# A nanobody against pseudomurein-binding protein

The target is the pseudomurein-binding protein of Methanosphaera.

Target sequence: MKIKKRIKAKLTKNEYRSIVDKVIQYNQRHGKLPTYITFEDEKIYKNEYMEAIEYANKFILENGRNPEKVVIYEKKHNH

Starting nanobody, numbered sequentially along the chain: QVKLEESGGGLVQAGRSLRLSCAASEHIFLIYLMGWFRQAPGKERESVAVISFSGSSTSYADSVKGRFTISRDNAKKTLYLQMNSLKPEDTAVYYCAAVSPFSGTPVSWGQGTQVTVSS

Co-folded model of the target and the binder:
């Protein structure tokens, strides 16, 4: 049986940077990672943006450059 | 900025091992690429090893492949470098660094820990 992931957003390189900047800014102000951040009226929850960051980090290590696109997959949220 | 503090450096004979640790002060540690860099006297600082958030992806300088192992414990916000089969050429100040998840370049550094390998 194959688990299908729903796509919540497809981010350009600049949109991905904006997402990461929001996470960093929140942490600098509050001393913790945000439960979610907002992008184009969507809430992107911590487990969602953390997965995207891991993808991008892996891409950078493998390719020596930022990915041109980063996909946010919808995940279950209990907060 | 992430505050980083290295430890574990010292004087060691060639062929022996050392383990470096780097403690991070903030949860933002969890989203950064983390790495070890080193600077020998009169040389530019160079990348030694870099590791992804999950630990599933690593990158090593050719000069340390097979001898050094980078790892991280995200629950403890700690980065490690296991250095085996040390050579005099490994003598340097070793720095822990947080690497931008966007630019791929270091944005925060620790104070450094000296590693000296005697022949």
């Amino acid at each position: 049986m194959k688990i299908k992931k729903r796509i919540k957003a497809k981010l350009t390189k600049n949109e991905y940077r904006s997402i990461v900047d929001k996470v960093i800014q929140y942490n600098q102000r509050h001393g913790k990672l945000p439960t979610y951040i907002t992008f184009e009226d969507e809430k992107i929850y911590k487990n969602e943006y953390m997965e995207a960051i891991e993808y991008a980090n892996k891409f950078i290590l493998e390719n020596g450059r930022n990915p041109e696109k980063v996909v946010i997959y919808e995940k279950k949220h209990n907060h | 900025q992430v505050k980083l503090e290295e430890s574990g450096g010292g004087l060691v004979q060639a062929g022996r091992s050392l383990r470096l640790s780097c403690a991070a002060s903030e949860h933002i540690f969890l989203i950064y690429l983390m790495g070890w860099f080193r600077q020998a006297p009169g040389k530019e600082r160079e990348s030694v090893a870099v590791i992804s958030f999950s630990g599933s992806s690593t990158s090593y300088a050719d000069s340390v492949k097979g001898r050094f192992t980078i790892s991280r414990d995200n629950a403890k916000k700690t980065l490690y470098l296991q250095m085996n089969s040390l050579k005099p050429e490994d003598t340097a100040v070793y720095y822990c660094a947080a690497v931008s998840p966007f630019s791929g370049t270091p944005v925060s550094w620790g104070q450094g820990t000296q590693v000296t390998v005697s022949s």

All structures and binding outcomes here are computational predictions, and none has been measured.

## CDR1, CDR3 and the target's helices

Q: Binder H27 in CDR1 grazes target N27, G31 and L33, while P101 in CDR3 grazes Y16, V20, N57, I60 and N66. Is H27->V + P101->D predicted to bind worse?

A: Yes, worse, with no reliable pose. A charge beside target V20 and I60 may be costly, but neither mutation is tested alone.

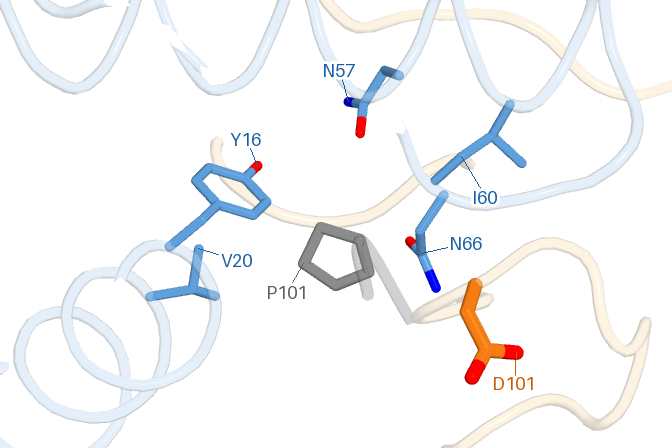
P101->D laid onto the earlier pose near target Y16, V20 and N57, with the old side chain gray, the new one orange and target residues blue. Here and below, any dashes link polar atoms that lie close in one sampled model; some don't hold up in repeat predictions, and the text doesn't count them.

Q: Binder L33 rests against target N57, I60 and L61. Binder Y32 brushes I24 and N57, and S59 brushes L61. Does Y32->S + L33->F + S59->K strengthen predicted binding?

A: No, it weakens, and the complex is too uncertain to read contacts from. The starting design stays.

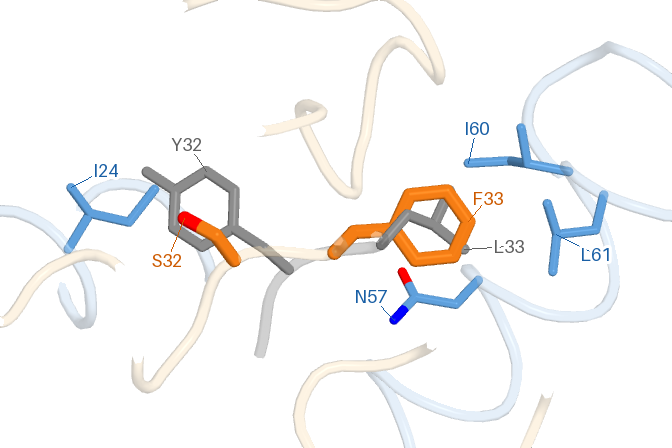
L33->F and Y32->S with target I24, N57, I60 and L61.

Q: Binder F102 lies against target K13, R17 and N66, with a backbone hydrogen bond to N66. Binder S56 hydrogen-bonds to E54, and Y32 makes only light contact. Imagine Y32->L + S56->L + F102->V. How would predicted affinity compare?

A: Roughly unchanged. V102 keeps the backbone bond and meets target R17 and V20, L56 only skims E54, and L32 has no stable contact. Binder H27 gains a bond to G31's backbone, so gains may offset losses.

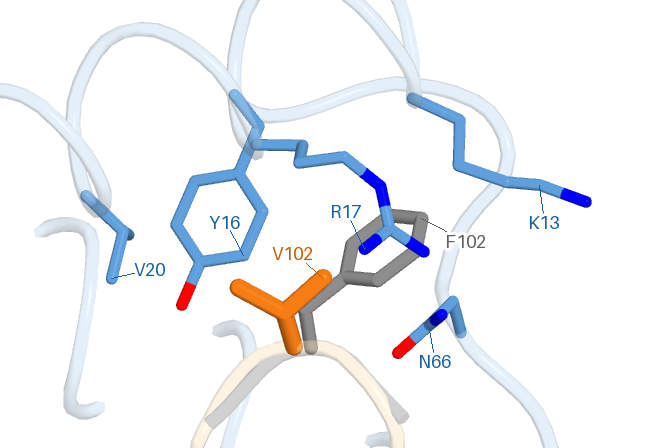
F102->V with target K13, R17, V20 and N66.

Q: Binder S56 and F102 sit as before, and S103 just reaches target N66. If I introduce S56->R + F102->H + S103->Y, does predicted binding go down?

A: No, it rises sharply, making this the best design so far. H102 fits against target Y16, R17 and V20 and hydrogen-bonds to D21, plus R17 through a backbone bond. Y103 leans on R17 and makes a backbone bond to N66, while R56 hardly meets E54. Rings suited to this partly polar surface plausibly help, though the three mutations share the credit.

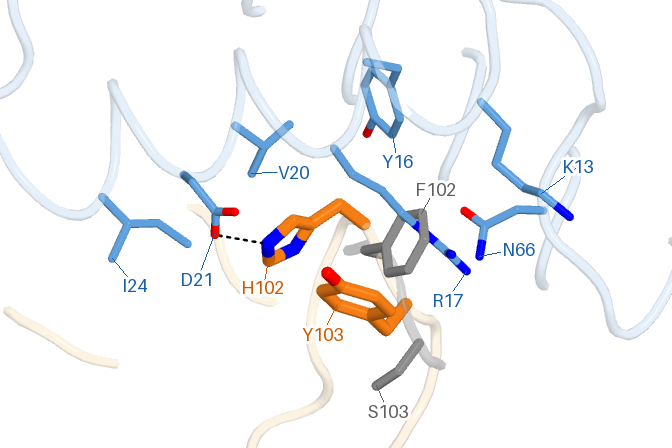
F102->H and S103->Y with target Y16, R17, V20, D21 and N66.

Q: Binder L33 now contacts target N57 and L61. What is the predicted verdict on L33->F alone?

A: Detrimental. F33 keeps N57 but loses L61, suggesting that a rigid ring fits this spot poorly.

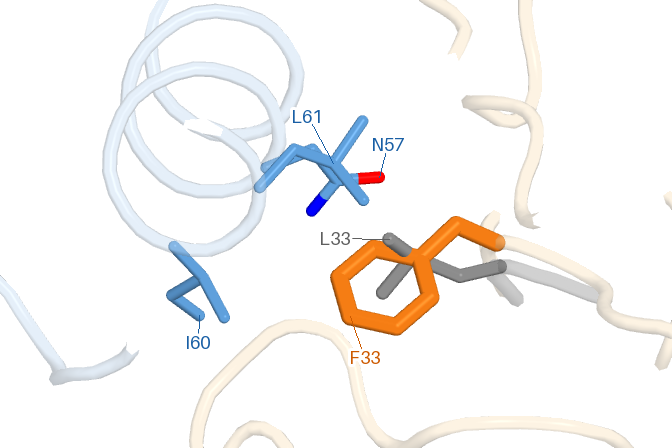
L33->F with target N57, I60 and L61.

Q: Binder H102 contacts target Y16, R17 and V20 and bonds to D21. Is the H102->R variant expected to bind worse?

A: Yes, worse. R102 forms a salt bridge with D21 but stops packing against Y16 and V20, and binder P101 and Y103 lose backbone bonds. The charge pair apparently cannot repay the disturbed loop fit.

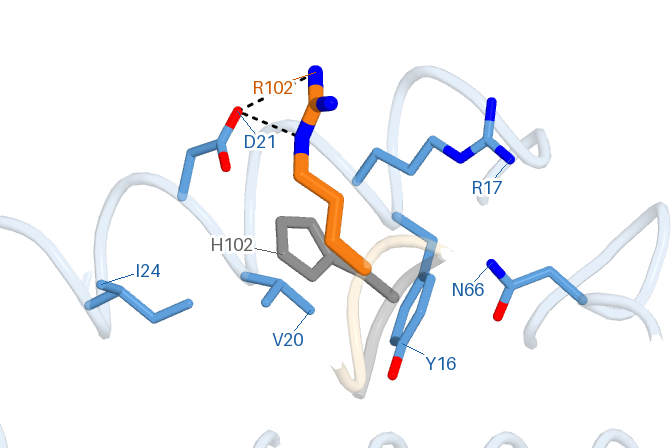
H102->R with target Y16, R17, V20 and D21.

## The surfaces around target L33, E54 and L61

Q: In CDR2, binder R56 grazes target E54 and S57 rests on K58. Does R56->G + S57->V strengthen modelled binding?

A: No, it gets weaker. V57 adds contact with target L61, but binder S59 loses it, G56 has no lasting contact, and P101 loses its backbone bond to N57. The loops may have shifted.

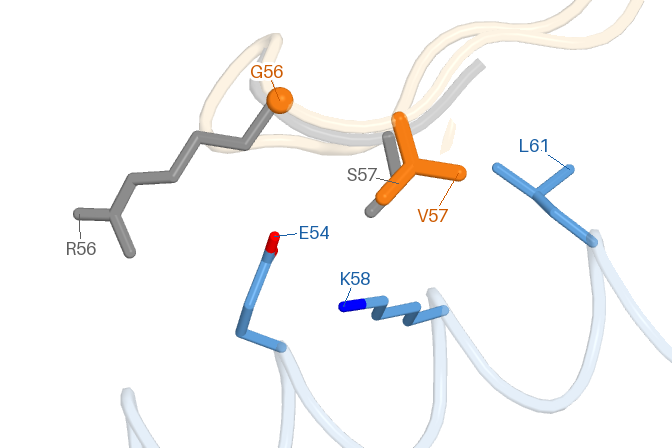
S57->V and R56->G with target E54, K58 and L61.

Q: Binder L30 only brushes target N27. Imagine a version differing only by L30->W. How would its computed affinity compare?

A: It is comparable, so the mutation is not kept. W30 reaches target L33, but extra bulk here seems to earn little.

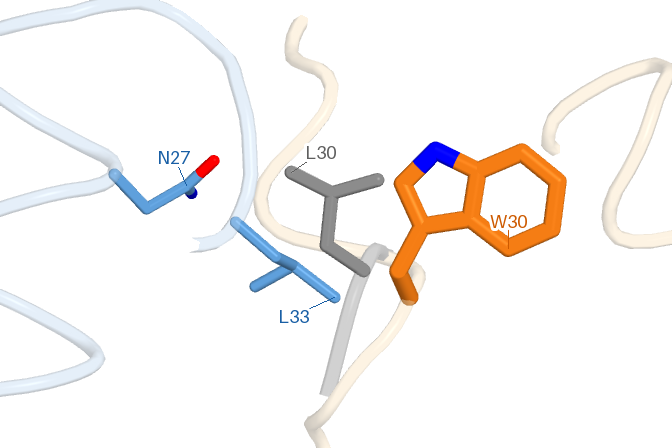
L30->W with target N27 and L33.

Q: Binder L33 still sits against target N57 and L61. If I introduce L33->M, does predicted binding drop?

A: No, it goes up, and M33 is carried forward. It contacts target I60 as well as N57 and L61, while binder S52 and F53 gain contacts with N57. A flexible, unbranched hydrophobic chain probably settles against this helix better than leucine or phenylalanine.

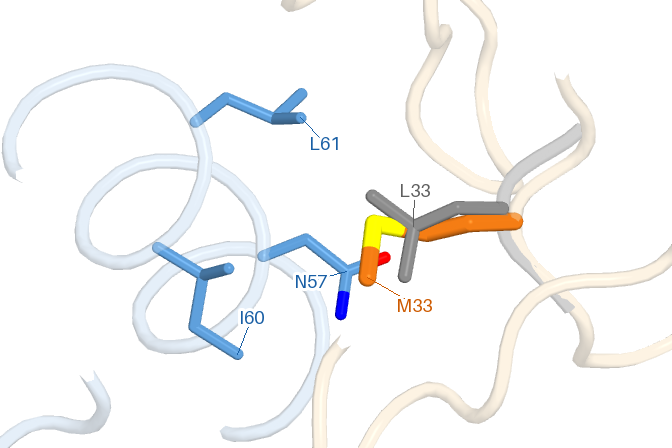
L33->M with target N57, I60 and L61.

Q: Binder S52 hydrogen-bonds to target E54 and lies against N57, and G104 in CDR3 skims I60. What is the predicted verdict on S52->R + G104->L?

A: Strongly detrimental, with no trustworthy pose. Both mutations enlarge small residues, so crowding is plausible at either position.

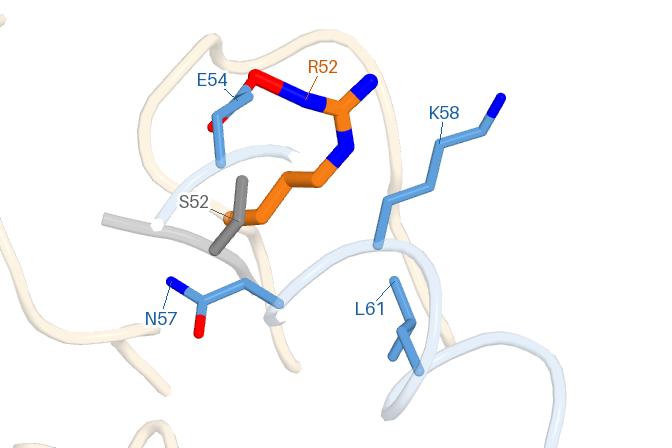
S52->R with target E54, N57, K58 and L61.

## Across the three loops

Q: Binder M33 covers target N57, I60 and L61, and H102 bonds to D21 beside Y16, R17 and V20. Is M33->E + H102->F predicted to bind worse?

A: Yes, much worse, and no clear pose emerges. Glutamate would put charge against hydrophobic residues, and phenylalanine cannot make histidine's side-chain hydrogen bond. Either could contribute.

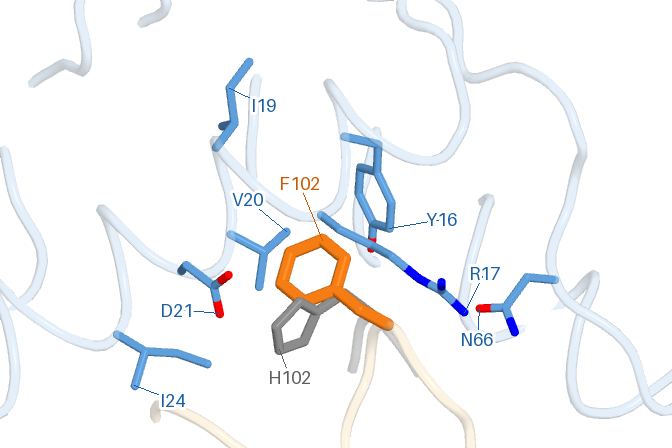
H102->F laid onto the earlier pose near target Y16, R17, V20 and D21.

Q: Binder H27 has a backbone bond to target N27, I31 nestles against V23, L33 and I53, and H102 sits as before. Does H27->T + I31->Y + H102->Q strengthen predicted binding?

A: No, it weakens. Q102 preserves histidine's contacts, but T27 loses its bond, and Y31 trades target V23 and I53 for I24 and a hydrogen bond to N27. Leaving that hydrophobic patch is one possible cause.

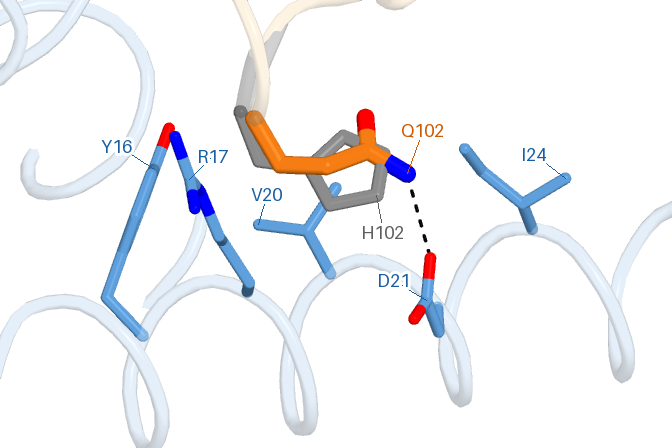
H102->Q with target Y16, R17, V20 and D21.

Q: Binder R56 now rests against target E54. Imagine changing only R56->P. How would predicted affinity compare?

A: About the same, and R56 stays. Proline also rests against E54, suggesting that positive charge is dispensable here.

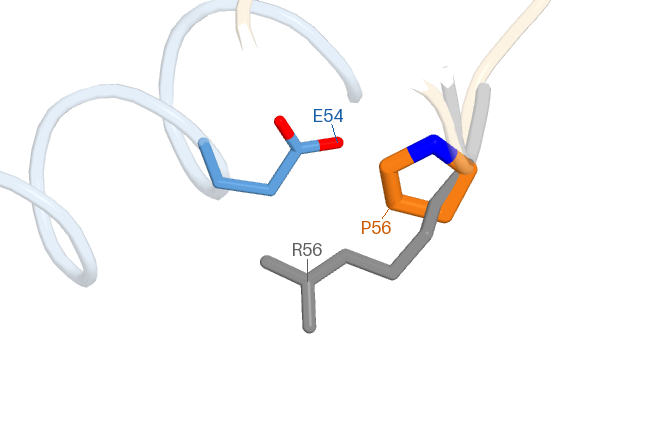
R56->P with target E54.

Q: Binder I31 contacts target V23, L33 and I53. If I introduce I31->E, does modelled binding go down?

A: Yes, it drops. E31 leaves those residues for target I24 and N27, hydrogen-bonding to the latter. As with tyrosine, the new bond seems a poor substitute for hydrophobic packing.

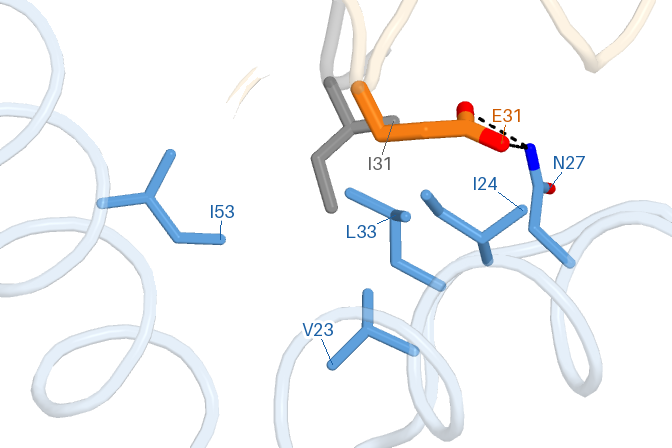
I31->E with target V23, I24, N27, L33 and I53.

Q: Binder I51 in CDR2 just reaches target L61. What is the predicted verdict on I51->Y?

A: Neutral. Tyrosine's contact is equally faint, so this position probably contributes little.

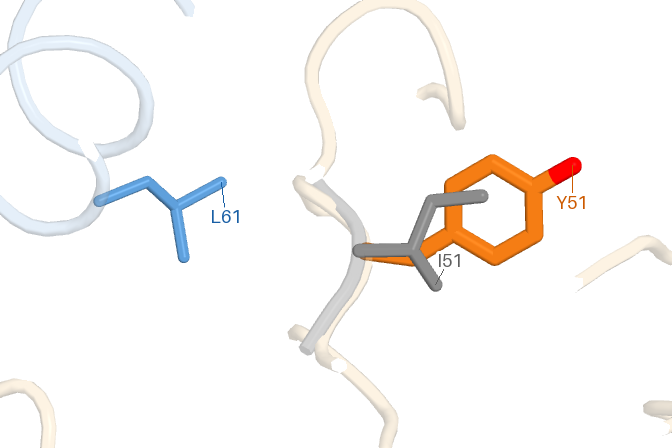
I51->Y with target L61.

Q: Binder S54 hydrogen-bonds to target E54, with M33 against I60 and L61 and H102 bonded to D21. Is M33->E + S54->T + H102->F expected to bind worse?

A: Yes, far worse, again without a dependable pose. The other two mutations already fare badly together, so this reveals little about threonine.

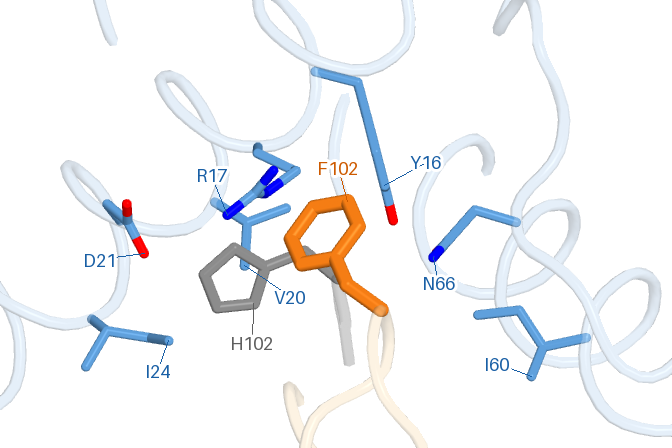
H102->F with target Y16, R17, V20 and D21.

## CDR3 and the rim of the interface

Q: Binder P101 makes backbone bonds with target Y16 and N57 and contacts I24. Binder Y103 leans on R17 and bonds to N66, and R56 rests on E54. Does R56->D + P101->S + Y103->N strengthen predicted binding?

A: No, it weakens. S101 still bonds to Y16 and N57, but D56 puts negative charge beside target E54, and N103 gives up R17 and the N66 bond. Repulsion and lost packing are both plausible causes.

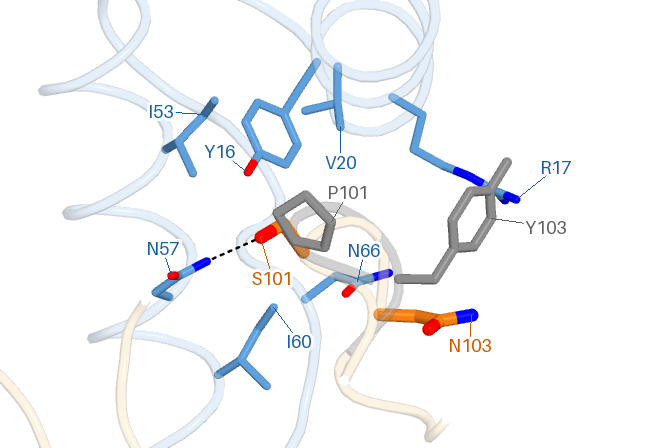
P101->S and Y103->N with target Y16, R17, N57 and N66.

Q: Binder L30 contacts target L33, Y32 contacts I24, and S57 bonds to E54 while resting on K58. Imagine L30->R + Y32->F + S57->G. How would computed affinity compare?

A: Roughly unchanged, so none is kept. R30 adds hydrogen bonds to target N27 and G31's backbone, F32 retains I24, and G57 makes only faint contacts. These changes may cancel.

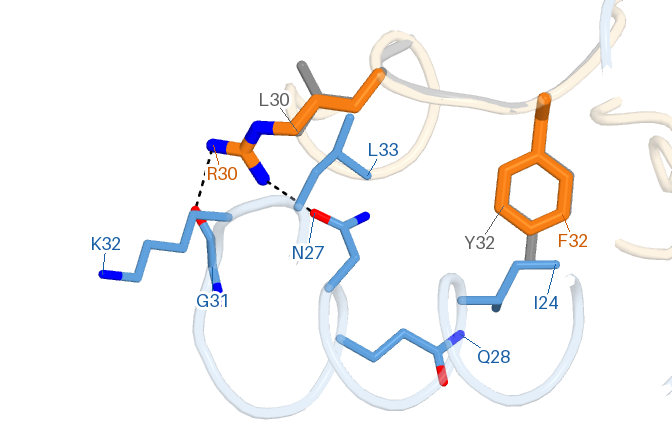
L30->R and Y32->F with target I24, N27, G31 and L33.

Q: Binder F53 lies against target M50, I53 and E54, with a backbone bond to N57. Binder P101 still contacts Y16, I24 and N57. If I introduce F53->M + P101->S, does predicted binding go down?

A: No, it goes up, and both mutations are kept. M53 preserves the ring's contacts, and S101 bonds to Y16 and N57. Binder I28 gains packing against I24 and N27, and S54 regains a backbone bond to E54. Added flexibility may help the loops settle, but neither mutation is isolated.

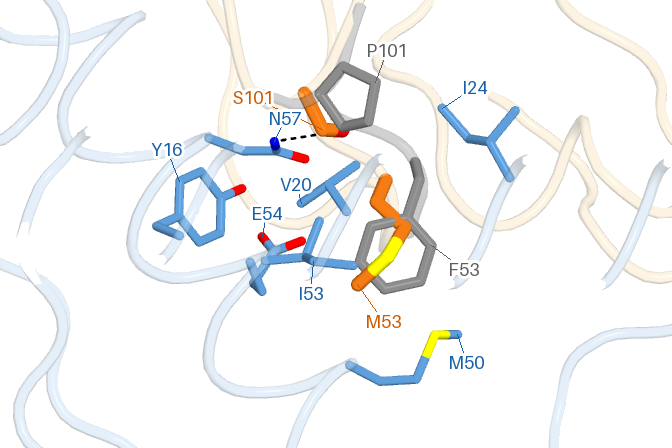
P101->S and F53->M with target Y16, M50, I53, E54 and N57.

## What the target wants from a binder

The best design overall carries L33->M + F53->M + S56->R + P101->S + F102->H + S103->Y. It has a confidently modelled interface and is predicted to bind far better than the start.

Its sequence: QVKLEESGGGLVQAGRSLRLSCAASEHIFLIYMMGWFRQAPGKERESVAVISMSGRSTSYADSVKGRFTISRDNAKKTLYLQMNSLKPEDTAVYYCAAVSSHYGTPVSWGQGTQVTVSS

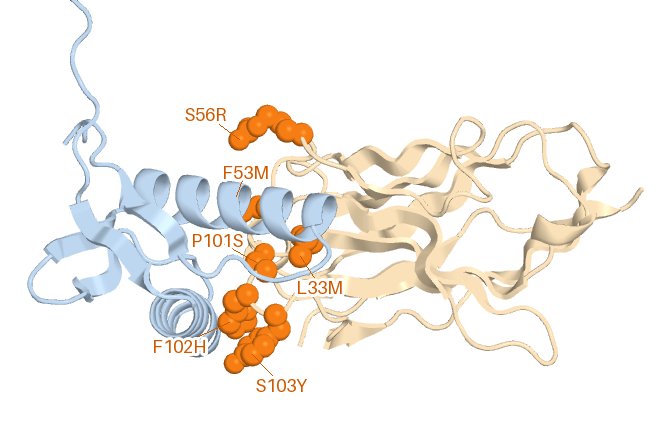
The whole final complex, with the target pale blue, the binder pale orange and side chains that differ from the start as orange spheres.

The predictions favor nonpolar side chains on the target's hydrophobic patches: isoleucine at binder 31 against V23, I24 and L33, flexible methionine at 33 against I60 and L61, and methionine at 53, in combination with S101, against M50 and I53. Small polar serines at binder 52 and 54 bond to target E54. In CDR3, the favored set is S101 bonding to target Y16 and N57, H102 combining packing with a bond to D21, and Y103 against R17. Binder positions 30, 51 and 56 appear more tolerant.

The predictions disfavor glutamate at binder 31, phenylalanine at 33 and arginine at 102. Evidence from combined mutations also cautions against acidic residues at 33, 56 or 101 and bulk at 52 or 104. In these models, a new hydrogen bond or salt bridge does not make up for displaced hydrophobic packing.